# Tuning an antibody against FeoA

Our target was FeoA, a ferrous iron transport protein from Sphingomonadales: MRLSDLPLRKAAHISEIDWSSLGEAEAKRLRELGFDEGVAIEALHSGSFFSRDPIAFRVGRMTVAIRRAQASAIRVALA

Our starting binder was an antibody Fv: VH: EVQLQQSGTVLARPGASVKMSCEASGYTFTDSSFHWVKQRPGQGLEWIGAINPEKGKISYIQKFKGKAKLTAVTSTTSVYMELSSLTNEDSAVYYCTLLIHETMQVYWGQGTLVTVSA VL: EIVLTQSPVTLSVTPGDSVSLSCRASRDSASMLHWFQQTSHESPRLLIKYASITDSGIPSRFSGSGSGTDFTLSINSVETEDFGMYFCQQETEETATFGGGTKLEIK

This is the structural model for those sequences.
């Protein structure tokens, strides 16, 4: 499933990242934050103030926030 | 460059109402929310409420329900806050802020000073 | 409504010192925790968003860390322009709350 569709508080791991669909700066930032195949990931919070963006995730041991559009470039498998 | 321009200083009597404005310029209308923050002299920040003009949605912290009223004019990117039944406790600087959700960018207005004197 | 407790209330330091400011939430905020700086009588500015993301244009000496209920703002080698108030803010889907603030002052 796409990371953008991962239910809150469900444990998963990254199965695939479509790096080419991301902007160059966005791809660089995600690599630096440790996004990679096999990394544990969990959705923590989705949107605020009547918006669907951003989504907060636990990635490995870090917490990050990304847009739904960026999350859609990432596929996950449930644990 | 995004800028928030707030309306000028208000001198008011207890029991009156005040309506202040916040006008955004330099941005394309996007998925965003406007927030209002109170700061009394020498005090910290208090969050009052937010309005998402595109969605027509409004929220308030409990303390300010019935006290503050937020409205927006989507065609001009202007938002307003009305404070009713003013007391000395309402004397503060009131900031508007703009949160652009897609980019996670936050902008602050210069503040509106409200002074309520008995 | 989440309560944010900031400590210390006041921190007196000499320029060049490195410091850490604490923000504790009454419950897990899912890292929807932000840090703002207010120097002099000017409007606050965002420093750190979502616990650890430095906002654009913020000097690299500022960093944020923490998760769950315990969050830290770190300033590596304080500069004279850094003295002022620091507020954490937690947001929910519809509301937000500020902490009481930490005053960073010159020793």
């Amino acid at each position: 499933m796409r990371l953008s569709d991962l239910p809150l508080r469900k444990a998963a791991h990254i199965s695939e990242i479509d790096w080419s669909s991301l902007g160059e700066a966005e791809a660089k930032r995600l690599r630096e934050l440790g996004f990679d195949e096999g990394v544990a990931i969990e959705a923590l919070h989705s949107g605020s103030f009547f918006s669907r963006d951003p989504i907060a995730f636990r990635v490995g041991r870090m917490t990050v926030a990304i847009r739904r559009a960026q999350a859609s470039a990432i596929r996950v498998a449930l644990a | 460059e995004v800028q928030l321009q707030q309306s000028g200083t208000v001198l008011a009597r207890p029991g009156a109402s005040v309506k202040m404005s916040c006008e955004a310029s330099g941005y394309t209308f996007t998925d965003s929310s406007f927030h209002w923050v109170k700061q009394r002299p020498g005090q910290g920040l208090e969050w009052i409420g937010a309005i998402n003009p595109e969605k027509g949605k409004i929220s308030y912290i409990q303390k300010f329900k019935g006290k503050a009223k937020l409205t927006a004019v989507t065609s001009t990117t202007s938002v307003y806050m009305e404070l009713s039944s003013l007391t000395n406790e309402d004397s503060a600087v009131y900031y508007c802020t703009l949160l652009i959700h897609e980019t996670m960018q936050v902008y602050w207005g210069q503040g509106t000073l409200v002074t309520v004197s008995a | 409504e989440i309560v944010l407790t900031q400590s210390p209330v006041t921190l007196s330091v000499t320029p060049g010192d490195s410091v850490s400011l604490s923000c504790r939430a009454s419950r897990d905020s899912a890292s929807m925790l932000h840090w703002f700086q207010q120097t002099s009588h000017e409007s606050p500015r965002l420093l750190i968003k979502y616990a650890s993301i430095t906002d654009s244009g913020i000097p690299s000496r500022f960093s944020g860390s923490g998760s769950g209920t315990d969050f830290t703002l770190s300033i590596n080698s304080v500069e004279t322009e850094d003295f002022g108030m620091y507020f954490c803010q937690q947001e929910t889907e519809e509301t937000a709350t500020f902490g009481g603030g930490t005053k960073l002052e010159i020793k």

The site centred on a target loop from G47 to P54, bearing the aromatic pair F49 and F50. Beside it lay strand residues, including H45, A56 and T63 to A65, and nearby R67. Binder residues carry H: or L: for the heavy or light chain, target residues have no prefix, and numbering is sequential along each chain. Nothing here was measured: every structure and outcome is a computed prediction.

## Trial 1

As a result of L:D28T + L:Y50F, predicted affinity was lost relative to the starting design, our first lead. In CDR-L1, L:D28 had formed a salt bridge with R9; in CDR-L2, L:Y50 had rested against P54 and A65. The edits removed a charge and a hydroxyl, but the variant could not be placed reliably, leaving the cause open.

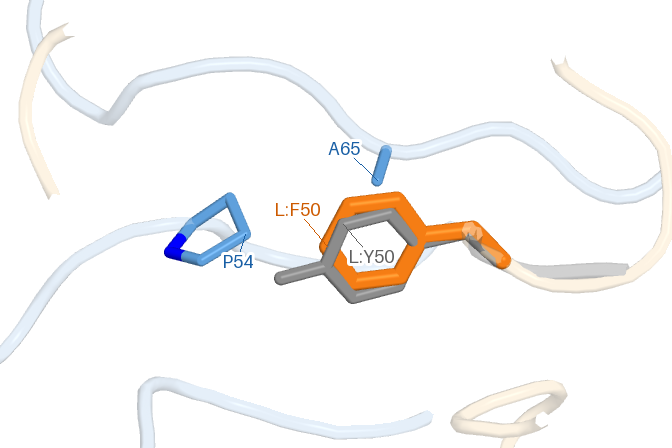
L:Y50F near P54 and A65, with the variant laid onto the earlier pose, the old side chain gray, the new one orange and target residues blue. These views use one predicted model apiece and draw its polar contacts as dashes; a bond that most other predictions lack is treated as absent in the text.

## Trial 2

With H:L99S + H:H101Q, predicted binding deteriorated versus the current lead. Both sat in CDR-H3, where H:L99 had grazed F49 and H:H101 had lain against F49 and S51. No dependable pose emerged. Perhaps losing a ring beside F49 mattered, though the edits were not separated.

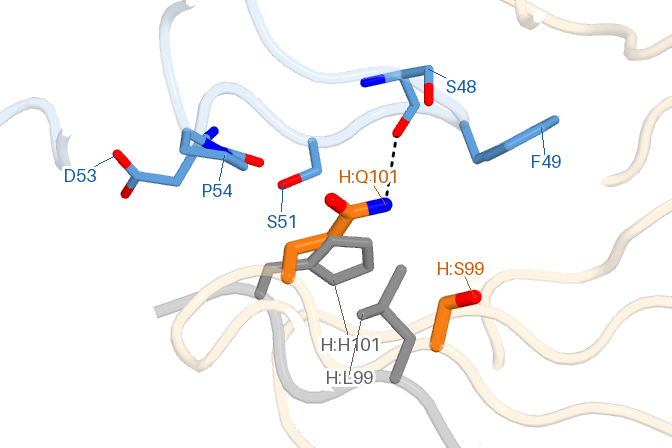
H:H101Q and H:L99S with target S48, F49, S51, D53 and P54.

## Trial 3

After L:A30I + L:I53Q + L:E91I, predicted affinity held. In CDR-L1, L:I30 kept contact with L44 but lost H45. In CDR-L2, L:Q53 traded nonpolar contact with A65 for a hydrogen bond to its backbone, while L:I91 in CDR-L3 met F49 as the glutamate had. The R9 salt bridge disappeared too, suggesting it was dispensable.

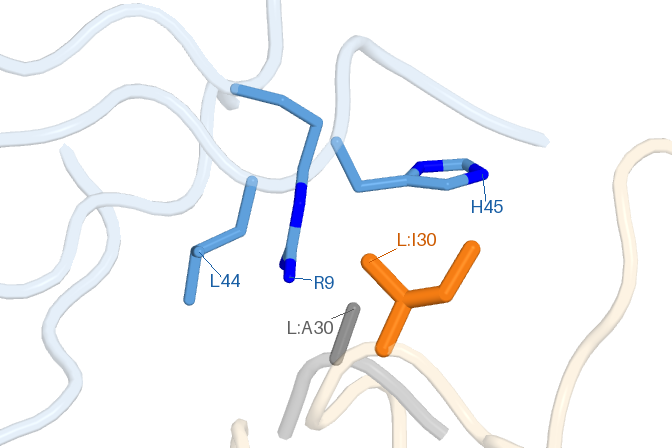
L:A30I with target R9, L44 and H45.

## Trial 4

With L:T92N + L:E94V, the modelled affinity for the target fell. In CDR-L3, L:T92 had only brushed H45, S48 and F49, while L:E94 had leaned on F50. Valine might seem a natural partner for phenylalanine, but the placement was too uncertain to explain the decline.

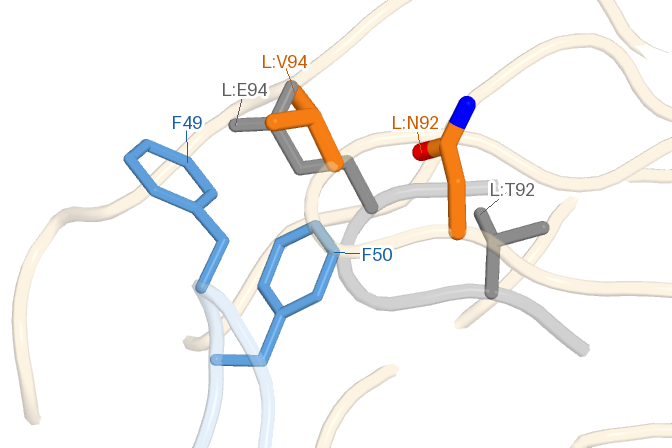
L:E94V and L:T92N with target F49 and F50.

## Trial 5

So, H:S33H + H:E102D versus the current lead: the variant was predicted to bind much more weakly. H:S33 in CDR-H1 had skimmed F49, and H:E102 in CDR-H3 had skimmed D53 and R67. A histidine might crowd the space beside F49, but without a trustworthy pose that remained a guess.

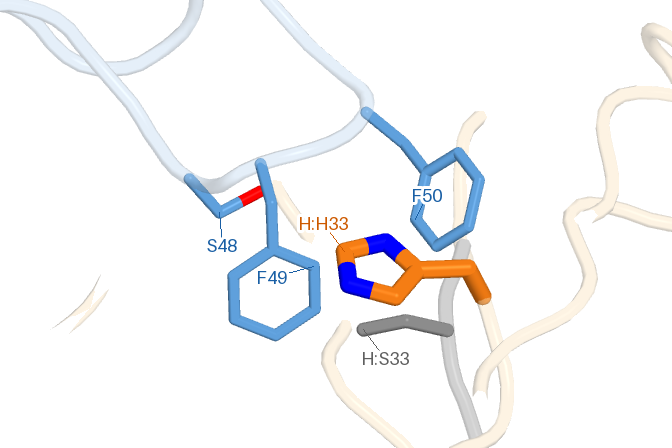
H:S33H with target S48, F49 and F50.

## Trial 6

As a result of H:S59R + L:T92L, predicted affinity was neither gained nor lost. In CDR-H2, arginine met F50 as serine had, and L:L92 found no lasting partner. Hydrogen bonds to the target's backbone shifted from F49 to S48 and F50, apparently an even exchange.

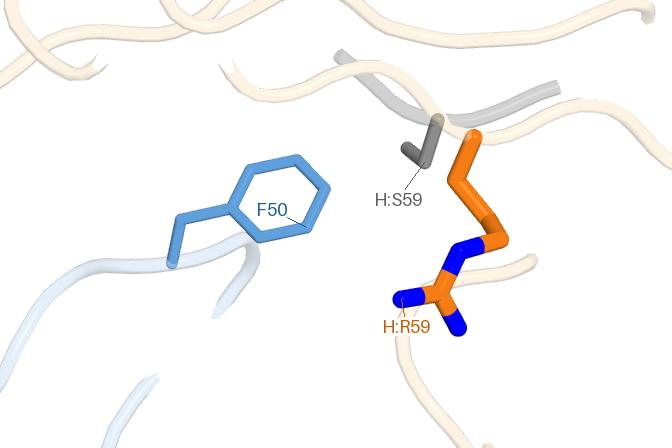
H:S59R with target F50.

## Trial 7

With L:S52Y + L:T92R, predicted binding held steady. In CDR-L2, L:S52 gave up a hydrogen bond to the T63 backbone, and the tyrosine lay against M62 and V64 instead. L:R92 made no persistent contact. L:E94 gained bonds to the F49 and F50 backbone, while the R9 salt bridge and the bond from L:E93 to F49 were lost.

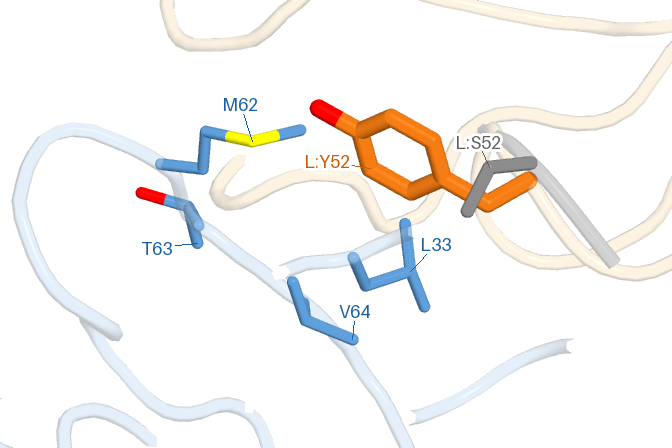
L:S52Y with target L33, M62, T63 and V64, the old binder laid onto the new pose.

## Trial 8

After H:I58V + H:L99R, computed affinity stayed level. Position H:58 in CDR-H2 only grazed F50 with either side chain, and H:R99 lost the leucine's faint touch on F49. Such marginal contacts seemed to contribute little.

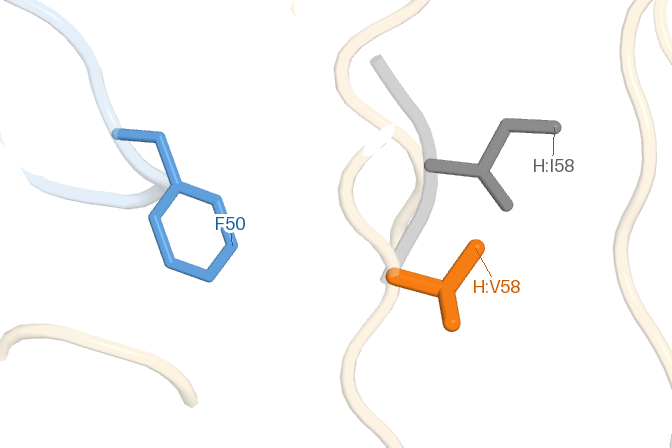
H:I58V with target F50.

## Trial 9

With H:N52D + H:L99Y + L:E94K, predicted affinity stayed where it was, although the binder adopted a different pose. H:N52 in CDR-H2 had bonded to the F49 backbone and touched F50; the aspartate simply lay against F49. H:Y99 reached F50, while L:K94 left it and merely brushed F49. The starting design remained the current lead.

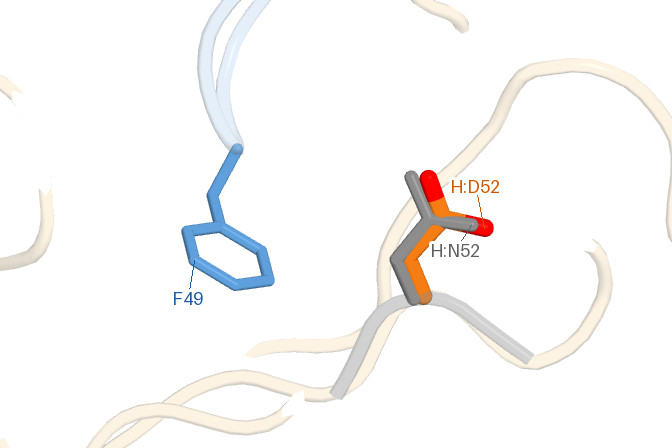
H:N52D with target F49, the old binder laid onto the new pose.

## Trial 10

So, L:S31V + L:T92I versus the current lead: the variant was predicted to bind much more tightly. In CDR-L1, L:S31 had hydrogen-bonded to T63. Valine gave up that bond but spread across T63, V64 and A65, a largely nonpolar stretch suited to its branched side chain. L:I92 had no steady partner, so the valine was the likelier contributor, though it was never tested alone.

Elsewhere, H:H101 gained a bond to the S48 backbone and framework L:S67 reached T63, while the R9 salt bridge was lost. Both edits were carried forward.

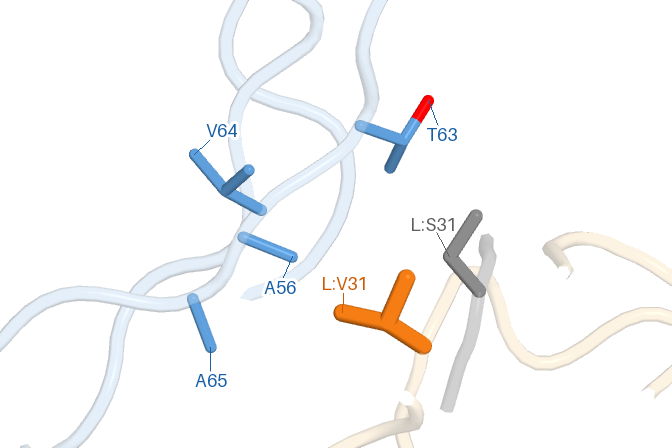
L:S31V with target A56, T63, V64 and A65.

## Trial 11

As a result of H:N52E + H:E102P + L:T95V, a great deal of predicted affinity was lost. H:N52 had touched F50, L:T95 in CDR-L3 had grazed F49, and the backbone of H:E102 had bonded to R67. Proline restricts a backbone and may have distorted CDR-H3, but there was no reliable pose to check.

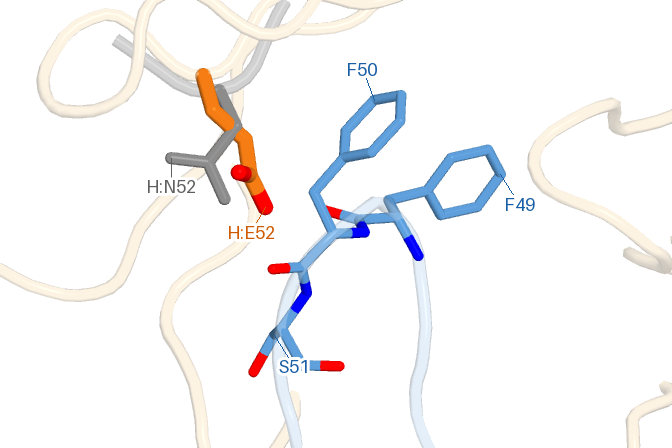
H:N52E with target F49, F50 and S51, the variant laid onto the earlier pose.

## Trial 12

With H:K55L + H:I58M, modelled binding was essentially unchanged. Both CDR-H2 positions stayed at the fringe of F50, so the new nonpolar side chains had little to grip. H:D31 also came near the like-charged D53, with no evident net cost.

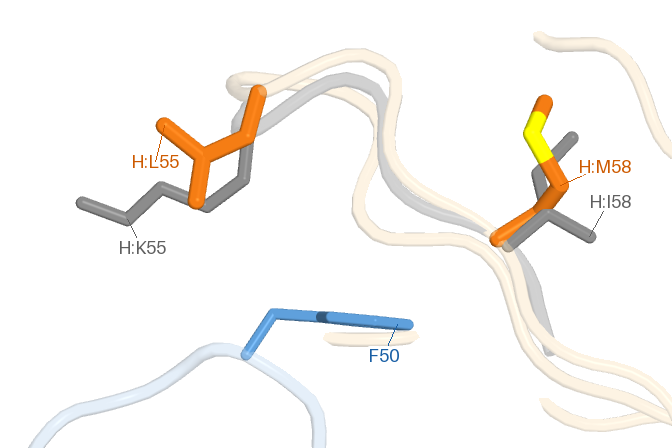
H:K55L and H:I58M with target F50.

## Trial 13

As a result of H:H101Y + H:E102D + L:M32Y, predicted affinity increased. In CDR-L1, methionine had touched H45 and P54. The tyrosine lay against H45, G47, P54 and A56 and came within hydrogen-bonding reach of their backbone, plausibly because it offered both a broad ring and a polar tip.

H:Y101 gave up the histidine's contacts with S48 and F49, lying along F50, S51 and D53, while H:D102 kept the backbone bond to R67. Nearby, L:V31 reached A56 and L:I92 reached H45, although H:H35 and L:E91 slipped off F49. All three edits entered the current lead, their shares unresolved.

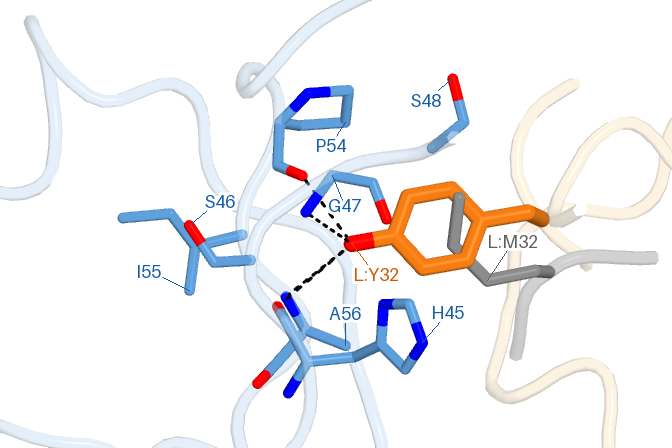
L:M32Y with target H45 to S48 and P54 to A56.

## Trial 14

With H:S33K + H:Y101L + H:T103S, predicted affinity fell sharply. H:L101 retained S51 but lost F50 and D53, suggesting leucine could not cover the loop as tyrosine had. H:K33 still touched F50, and H:S103 in CDR-H3 still only grazed R67. L:E91 also lost a hydrogen bond to S48.

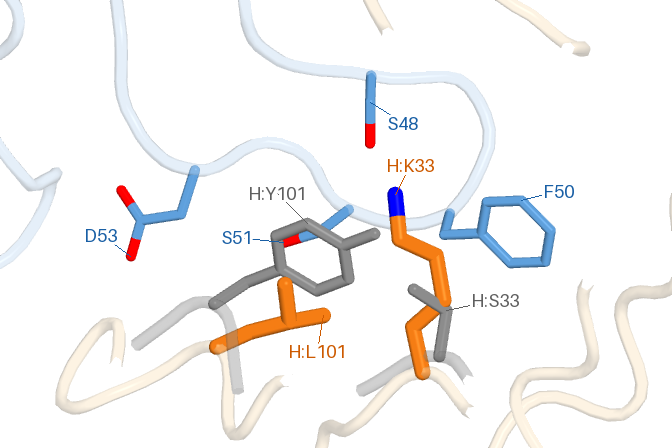
H:Y101L and H:S33K with target S48, F50, S51 and D53.

## Trial 15

So, H:S59T + H:M104Q versus the current lead: weaker binding was predicted. H:T59 sat more firmly against F50, but glutamine at H:104 in CDR-H3 kept only R67, losing the methionine's contact with P54. That proline ring may prefer a nonpolar neighbour. The bonds from H:D31 to S51 and L:E91 to S48 also vanished.

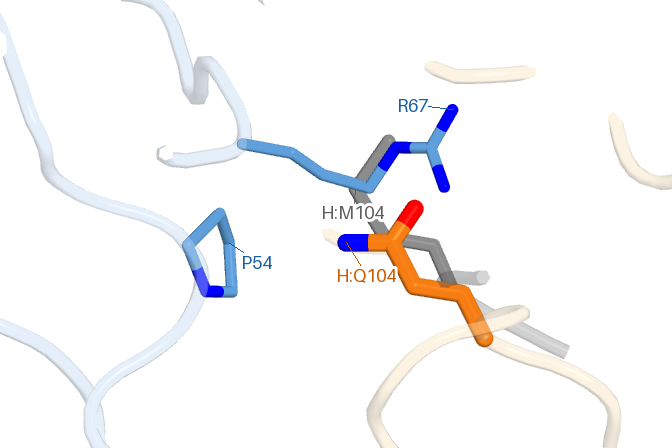
H:M104Q with target P54 and R67.

## Trial 16

As a result of L:E91V + L:E94S, predicted affinity was gained. L:V91 bonded to S48 through its own backbone and added contact with F49, while position L:94 moved from F49 to F50. H:H35 and H:Y101 closed against F49, and L:E93 regained its backbone bond there, though H:D102 lost its bond to R67.

Replacing two glutamates with small neutral residues may have let the aromatic pair settle in. Both edits were carried forward.

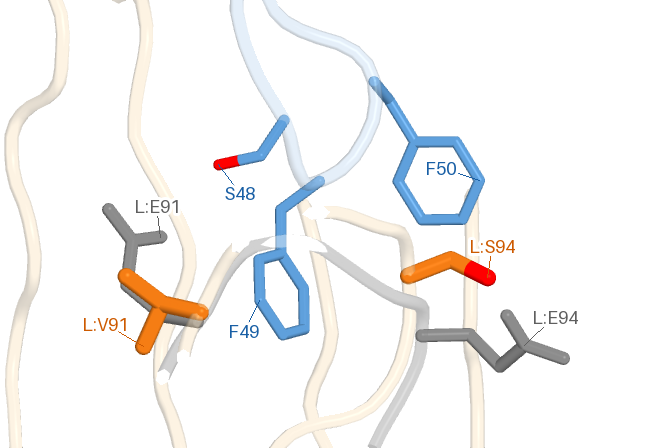
L:E91V and L:E94S with target S48, F49 and F50.

## Trial 17

With H:S33G + H:Y101F + H:D102E, predicted binding deteriorated greatly. Glycine lost the serine's light touch on F49, H:F101 kept the tyrosine's partners, and H:E102 exchanged contact with D53 for a backbone bond to R67. H:K55 lost a bond to the F50 backbone, and L:A96 left F49. These modest shifts did not clearly explain so large a drop.

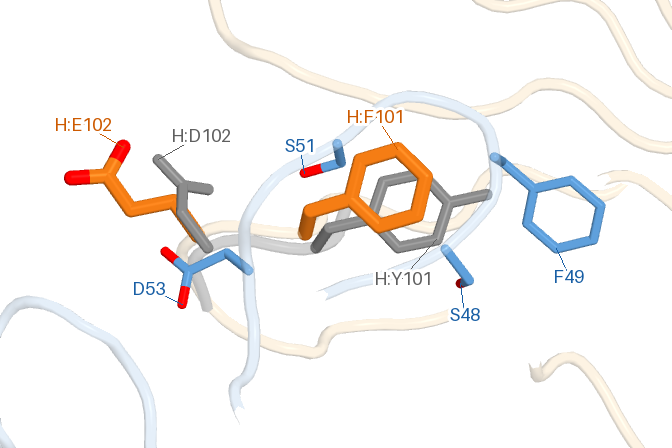
H:Y101F and H:D102E with target S48, F49, S51 and D53.

## Trial 18

As a result of H:Y101H + L:Y32F + L:I92G, predicted affinity decreased. H:H101 kept the same partners, but L:F32, lacking a hydroxyl, lost the tyrosine's hydrogen bonds to the target's backbone and its contact with A56. L:G92 traded H45 for a backbone bond with F49. The missing hydroxyl was a plausible cause, though not an isolated one.

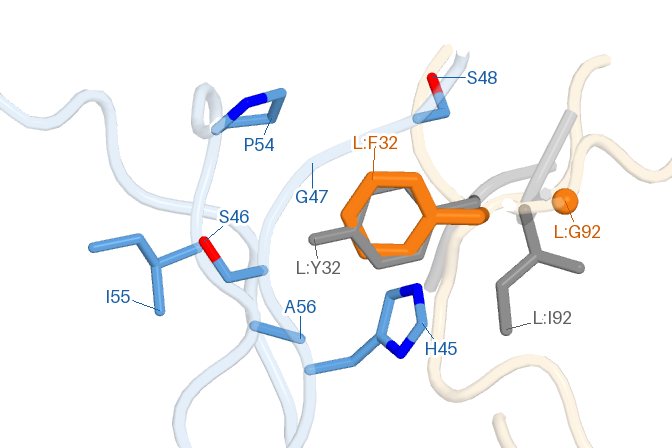
L:Y32F and L:I92G with target H45 to S48 and P54 to A56.

## What this target wants

The best design came from trial 16 and carried H:H101Y + H:E102D + L:S31V + L:M32Y + L:E91V + L:T92I + L:E94S. It had a confidently modelled interface and was predicted to bind far better than the start.

Its sequence was: VH: EVQLQQSGTVLARPGASVKMSCEASGYTFTDSSFHWVKQRPGQGLEWIGAINPEKGKISYIQKFKGKAKLTAVTSTTSVYMELSSLTNEDSAVYYCTLLIYDTMQVYWGQGTLVTVSA VL: EIVLTQSPVTLSVTPGDSVSLSCRASRDSAVYLHWFQQTSHESPRLLIKYASITDSGIPSRFSGSGSGTDFTLSINSVETEDFGMYFCQQVIESTATFGGGTKLEIK

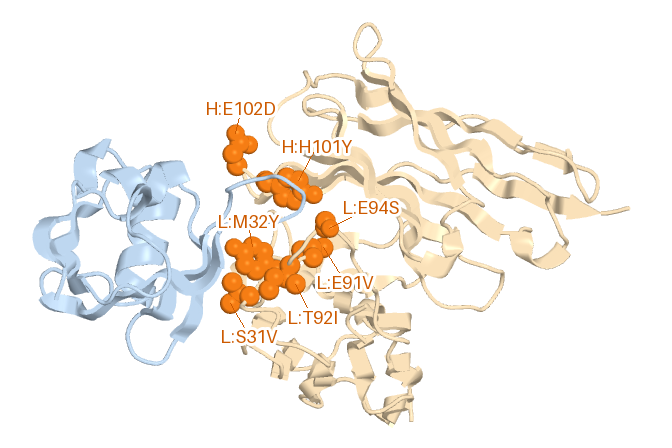
The whole final complex, with the target pale blue, the binder pale orange and side chains that differ from the start as orange spheres.

The predictions favored a compact nonpolar residue at L:31, against A56 and T63 to A65, and tyrosine at L:32, where a ring and hydroxyl could engage the surface around H45, G47 and P54. Around F49 and F50, they favored valine at L:91, serine at L:94 and tyrosine at H:101, with H:H35, H:W47 and H:A50 helping to enclose F49. Methionine at H:104 covered P54 and R67.

They argued against replacing either introduced tyrosine, putting glutamine at H:104 or proline at H:102, or disturbing H:S33, where every substitution came with a large predicted loss. The R9 salt bridge appeared expendable. Because edits always came in groups, these preferences remained inferences, but they pointed to close packing and hydrogen bonds to the target's backbone over added charge.